Nanobody variants against a mimivirus putative prolyl 4-hydroxylase

The target is the Fe2OG dioxygenase domain of a putative prolyl 4-hydroxylase from Acanthamoeba polyphaga mimivirus.

Target sequence: NAEDLQVVRYLPNQYYNEHHDSCCDSSKQCSEFIERGGQRILTVLIYLNNEFSDGHTYFPNLNQKFKPKTGDALVFYPLANNSNKCHPYSLHAGMPVTSGEKWIANLWFRE

Starting nanobody, numbered sequentially along its chain: DVQLVESGGGLVQPGGSLRLSCAASGRIYSNDSMGWFRQAPGKEREFIGAIFIGGGPTYYAVSEKGRFTISRDNSKNTLYLQMNSLRPEDTAVYYCAASRGPDFGNSPRDMDYWGQGTLVTVSS

The structures and binding effects described here, however plausible, are computed rather than measured.

1. Problem: What's the verdict on changing the binder's tyrosine 59 to methionine? Solution: Unfavourable, with weaker predicted binding. In CDR2, Tyr59 rests against the target's Gln6 and Val8, whereas the methionine design cannot be placed reliably on the target. A flexible chain may be a poor substitute for a flat ring here. The starting design remains the incumbent, the one on which edits are made.

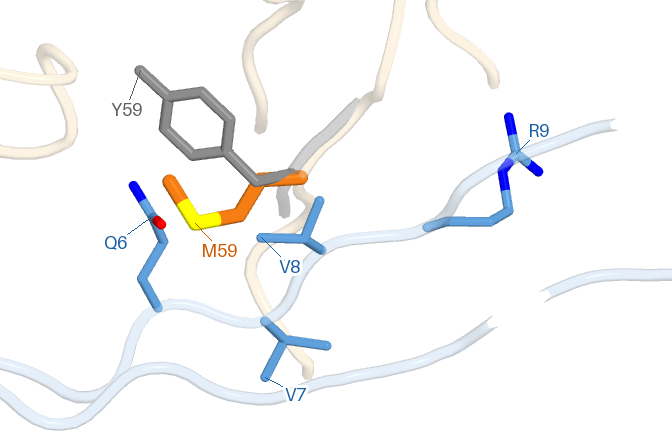
Tyrosine 59 (gray) to methionine (orange), overlaid on the earlier pose, with target residues including Gln6 and Val8 in blue. Only one of the repeated predictions is pictured each time, with dashes for its possible hydrogen bonds; the text counts only contacts that most of the models share.

2. Problem: Is binding impaired by changing threonine 58 to tyrosine in CDR2? Solution: Yes, it is predicted to be impaired. Thr58 pairs its backbone with that of target Arg9 and also hydrogen-bonds to it through the side chain. Tyrosine leaves the binding mode uncertain, perhaps because it suits this strand-like pairing less well than a small, branched residue. Thr58 stays.

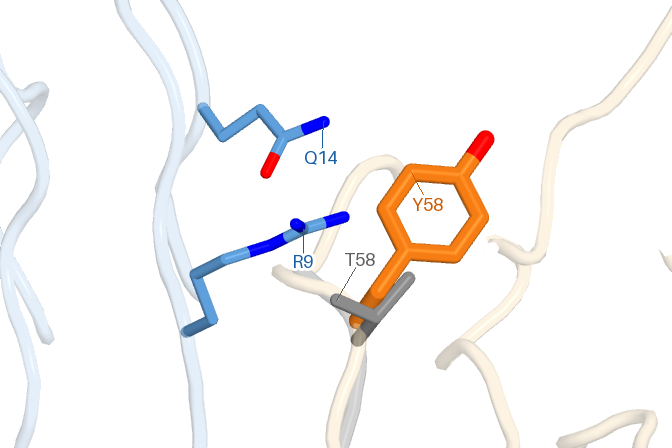
Threonine 58 to tyrosine, overlaid on the earlier pose beside target Arg9 and Gln14.

3. Problem: Does changing phenylalanine 52 to tyrosine in CDR2 strengthen or weaken the complex? Solution: It strengthens the modelled complex. The ring still lies against target Tyr16, and a hydrogen bond to target Asn17 appears. The added hydroxyl probably explains the gain, which comes even though binder Phe104 loses a backbone hydrogen bond to target Gln6. This design becomes the incumbent.

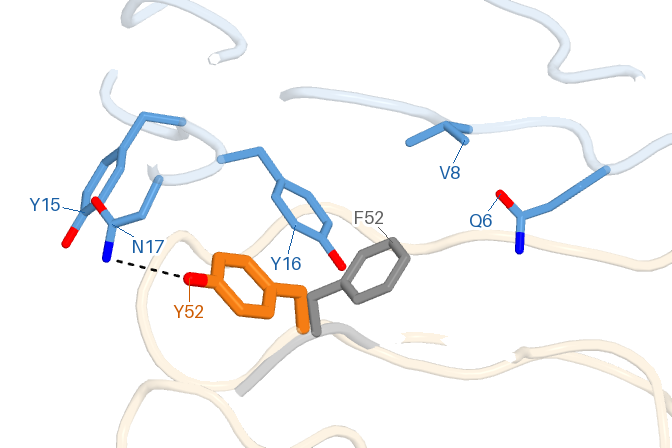
Phenylalanine 52 to tyrosine, with target Tyr15, Tyr16 and Asn17.

4. Problem: Following the CDR2 edits glycine 54 to methionine and tyrosine 59 to isoleucine, how does the binder compare with the incumbent? Solution: It is predicted to bind far worse. Gly54 only grazes target Tyr15, while Tyr59 covers target Gln6 and Val8; with both replaced, no dependable arrangement emerges. Losing the ring at 59 may hurt again, but the effects of the edits cannot be separated. Neither is kept.

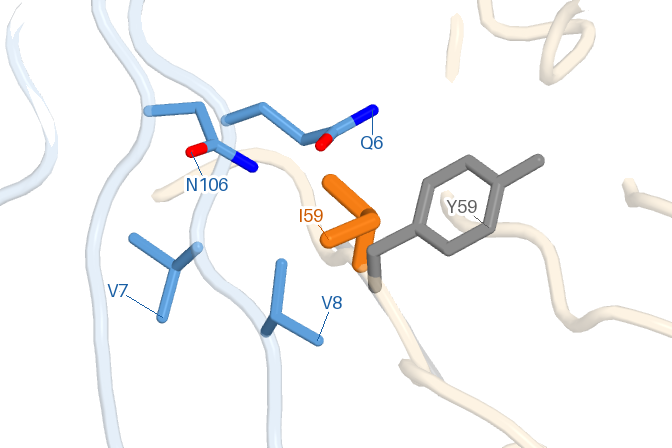
Tyrosine 59 to isoleucine, superimposed on the earlier pose near target Gln6, Val8 and Asn106.

5. Problem: What's the verdict on tyrosine 52 to phenylalanine in CDR2, together with aspartate 110 to tryptophan in CDR3? Solution: Unfavourable, with weaker computed binding. Phe52 keeps contact with target Tyr16 but loses the hydrogen bond to Asn17. Binder Trp110 leans on target Arg36 and Arg110 in place of a salt bridge to Arg36, and binder Arg109 stops resting against Arg36. The lost polar interactions may both matter. The incumbent stands.

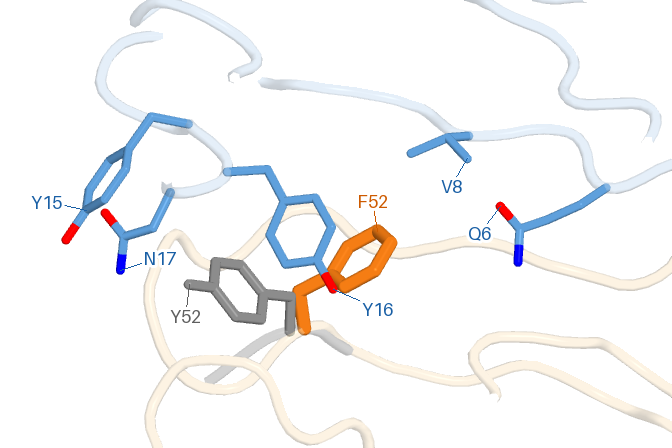
Tyrosine 52 to phenylalanine, with target Tyr16 and Asn17.

6. Problem: Is binding impaired by glycine 55 to leucine in CDR2, combined with phenylalanine 104 to leucine in CDR3? Solution: Yes, severely, according to the prediction. In the incumbent, Gly55 hydrogen-bonds backbone to backbone with target Tyr15, and Phe104 just brushes target Arg40. The new design has no trustworthy placement. Glycine may permit a loop shape that leucine resists, though this pair cannot show which edit is responsible. Both are dropped.

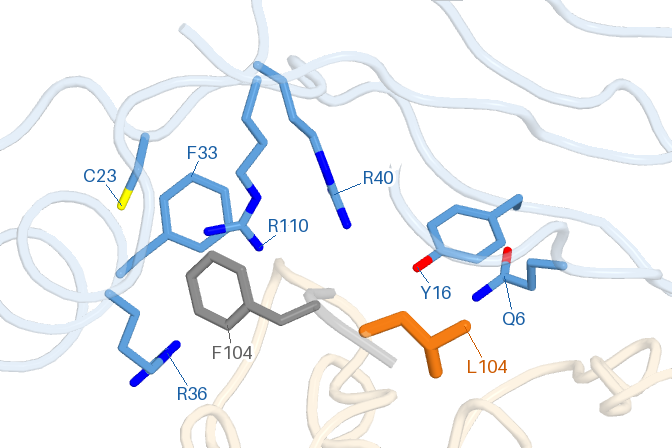
Phenylalanine 104 to leucine, overlaid on the earlier pose among target Gln6, Tyr16 and Arg40.

7. Problem: Does changing proline 57 to leucine in CDR2 strengthen or weaken the complex? Solution: It is predicted to strengthen it. Pro57 sits against target Tyr10 and Tyr15. Leucine keeps Tyr10 and exchanges Tyr15 for Val8 and Tyr16, so its longer nonpolar side chain plausibly fills this largely aromatic patch better. Leu57 joins the incumbent.

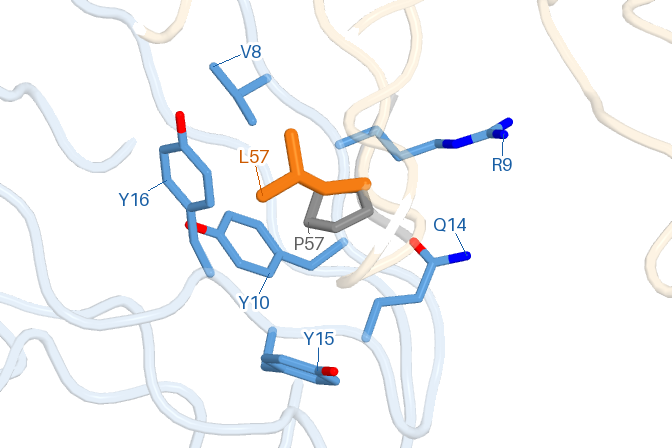
Proline 57 to leucine, with target Val8, Tyr10, Tyr15 and Tyr16.

8. Problem: Following tyrosine 52 to arginine in CDR2 and proline 102 to tyrosine in CDR3, how does the binder compare with the incumbent? Solution: Its modelled binding is far worse. Arg52 touches and hydrogen-bonds to target Tyr16 but gives up Asn17, and binder Gly54 loses a backbone hydrogen bond to target Tyr15. Tyr102 reaches target Gln29 and Phe33, whereas proline has no consistent partner. The CDR2 losses may outweigh this new contact, but neither edit is tested alone. Both are discarded.

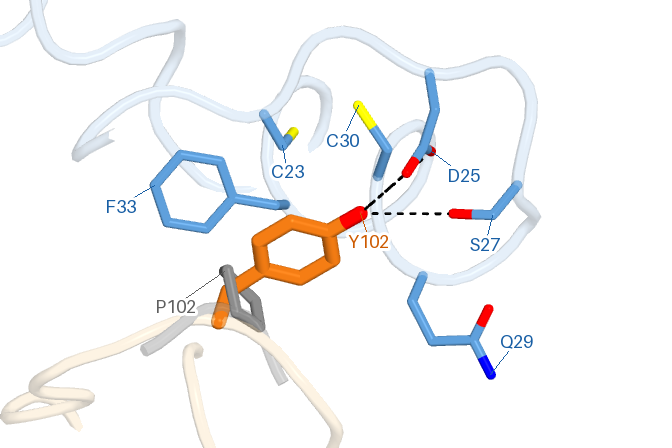
Proline 102 to tyrosine, with target Cys23, Gln29 and Phe33.

9. Problem: What's the verdict on threonine 58 to tryptophan in CDR2, along with arginine 109 to alanine in CDR3? Solution: Very unfavourable, with much weaker binding expected. Thr58 pairs with the backbone of target Arg9, and Arg109 lies along target Arg36; the edited binder's position is uncertain. A bulky ring at 58 may be the trouble, as in design 2, but shortening Arg109 could also contribute. The incumbent is unchanged.

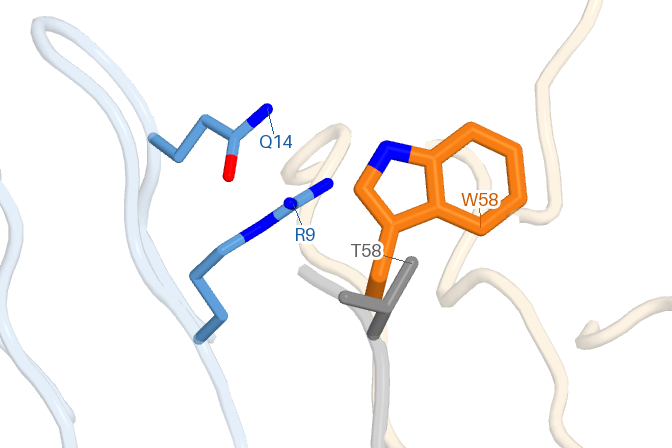
Threonine 58 to tryptophan, with target Arg9 and Gln14.

10. Problem: Is binding impaired by changing phenylalanine 104 to glycine in CDR3? Solution: Yes, predicted binding is greatly impaired. In this incumbent, Phe104 nestles against target Val8, Tyr16 and Trp108, and its backbone hydrogen-bonds to Gln6. Glycine merely skims Gln6 and Tyr16, probably leaving a gap and loosening the loop. A new contact between binder Val62 and target Val7 does not compensate, and the edit is dropped.

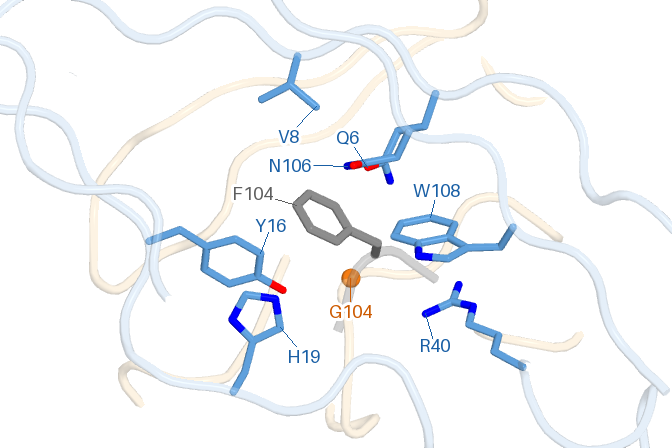
Phenylalanine 104 to glycine, with target Gln6, Val8, Tyr16 and Trp108.

11. Problem: Does changing tyrosine 59 to proline in CDR2 strengthen or weaken the complex? Solution: It weakens the computed complex sharply. The ring that covers target Gln6 and Val8 is gone, and no reliable binding mode is found. Proline may also distort the backbone between binder Thr58 and Tyr60, which pair with target Arg9 and Val7. Tyr59 stays.

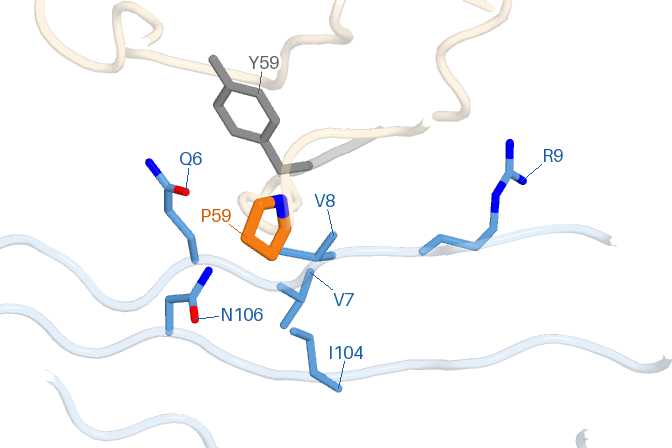
Tyrosine 59 to proline, superimposed on the earlier pose beside target Gln6, Val7, Val8 and Arg9.

12. Problem: Following aspartate 103 to leucine in CDR3, how does the binder compare with the incumbent? Solution: It is predicted to bind better. Asp103 offers a backbone hydrogen bond to target Arg40, while leucine instead settles against target Asp21, Cys23 and Phe33. Binder Val62 also gains contact with target Val7. Asp103 lies near target Asp21 in the starting design, so relief of charge repulsion may help alongside the new packing. Leu103 is carried forward.

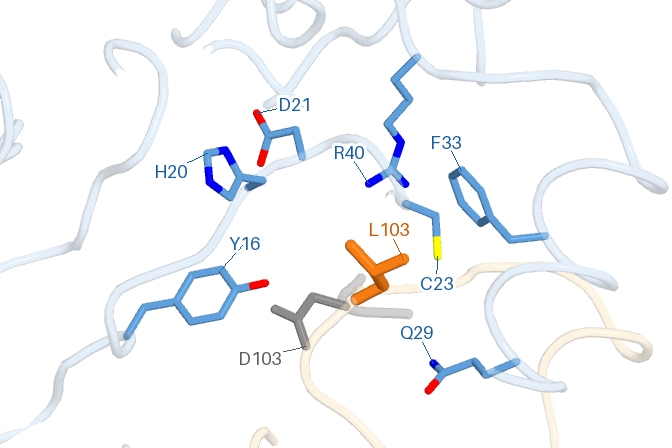
Aspartate 103 to leucine, with target Asp21, Cys23, Phe33 and Arg40.

13. Problem: What's the verdict on changing proline 102 to leucine in CDR3? Solution: Neutral. Predicted binding is about the same. Both residues make a backbone hydrogen bond to target Tyr16. Leucine adds packing against Tyr16 and His19, but binder Leu103 loses touch with target Asp21, so the changes may cancel. The incumbent keeps Pro102.

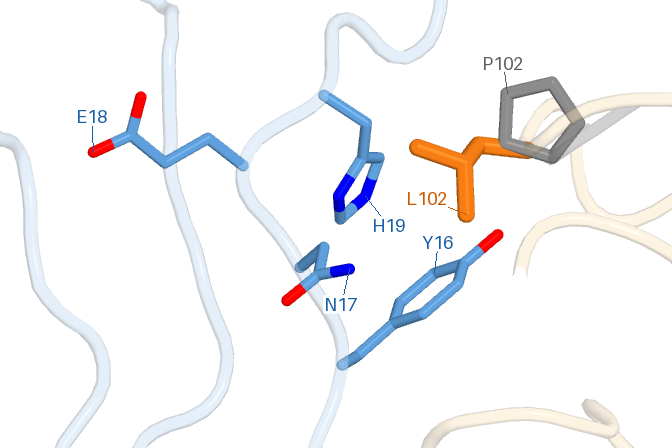
Proline 102 to leucine, with target Tyr16 and His19.

14. Problem: Is binding impaired by phenylalanine 104 to leucine in CDR3, made on its own? Solution: Not at all; it's predicted to be enhanced. Leucine keeps the contact with target Tyr16 and the backbone hydrogen bond to Arg40, while shedding contact with Gln6. These contacts do not explain the gain. The result casts suspicion on the Gly55 edit in design 6, although the surrounding sequence differs. Leu104 enters the incumbent.

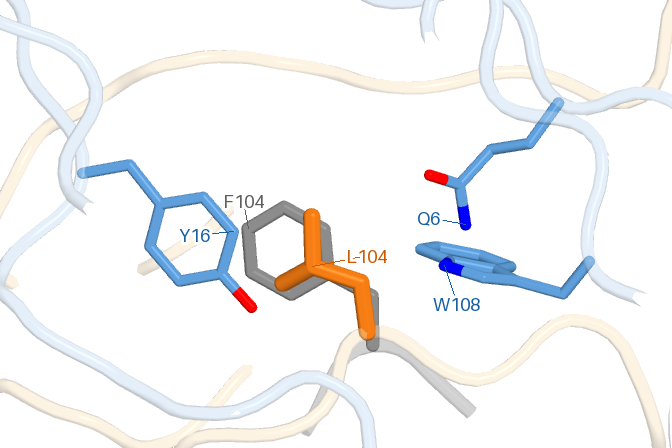
Phenylalanine 104 to leucine, with target Gln6, Tyr16 and Trp108.

15. Problem: Does changing aspartate 110 to tyrosine in CDR3 strengthen or weaken the complex? Solution: It weakens the modelled complex. Binder Asp110 now forms a salt bridge with target Arg110. Tyrosine substitutes hydrogen bonds to target Glu3 and Arg110 and contact with Phe33, while binder Val62 slips from target Val7. Charge pairing seems more valuable here than a ring, which also fits design 5. Asp110 stays.

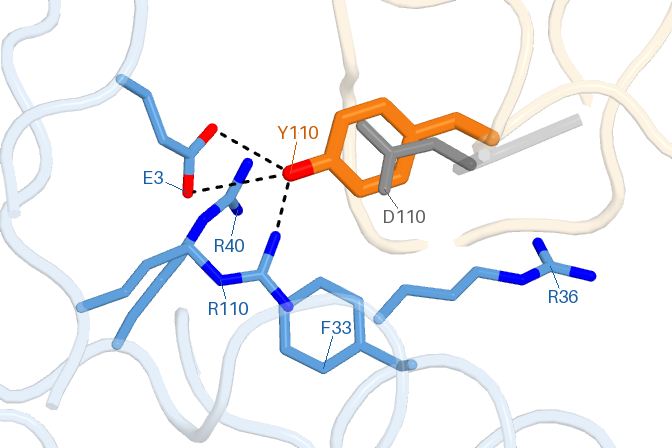
Aspartate 110 to tyrosine, with target Glu3, Phe33 and Arg110.

16. Problem: Following the CDR3 edits leucine 103 to asparagine and glycine 105 to arginine, how does the binder compare with the incumbent? Solution: It is expected to bind better. Asn103 stays against target Asp21, gives up Cys23 and Phe33, and makes a backbone hydrogen bond to Arg40. Where Gly105 scarcely reaches target Gln6 and Arg40, arginine lies against Phe33, as binder Asp110 now does too. Arginine may take over covering that ring while 103 stays uncharged, but neither edit can be credited alone. Both are kept.

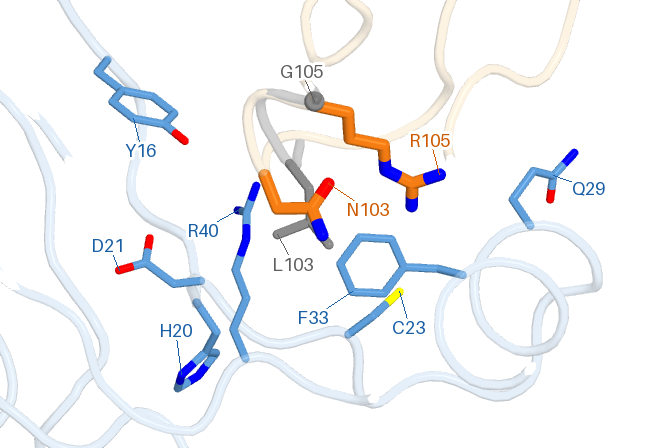
Leucine 103 to asparagine and glycine 105 to arginine, with target Asp21, Cys23, Phe33 and Arg40.

Design 16 is the best overall and is predicted to bind far better than the start, from which it differs by Tyr52, Leu57, Asn103, Leu104 and Arg105.

Final sequence: DVQLVESGGGLVQPGGSLRLSCAASGRIYSNDSMGWFRQAPGKEREFIGAIYIGGGLTYYAVSEKGRFTISRDNSKNTLYLQMNSLRPEDTAVYYCAASRGPNLRNSPRDMDYWGQGTLVTVSS

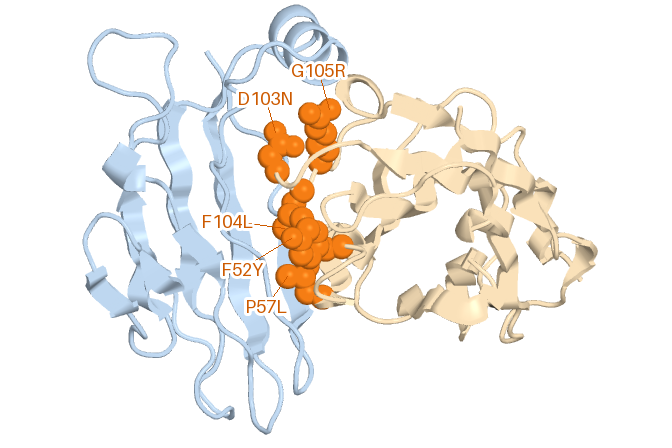
The whole final complex, with the target pale blue, the binder pale orange and the side chains that differ from the start as orange spheres.

Against this target, the predictions favour a binder whose Gly55, Thr58 and framework Tyr60 pair backbone to backbone with target Tyr15, Arg9 and Val7. Around that anchor they prefer tyrosine at 52 to reach target Tyr16 and Asn17, leucine at 57 for the patch formed by Val8, Tyr10 and Tyr16, and tyrosine at 59 over Gln6 and Val8. In CDR3 they favour an uncharged residue at 103 beside target Asp21, a medium-sized hydrophobic side chain at 104 against Tyr16, and aspartate at 110 facing the target's arginines. Arginine at 105, against target Phe33, is supported only together with Asn103.

The predictions disfavour large rings at 58, replacing the ring at 59, removing the side chain at 104, and trading the charge at 110 for an aromatic residue. Enlarging Gly54 or Gly55 also looks risky, although that evidence comes only from paired edits.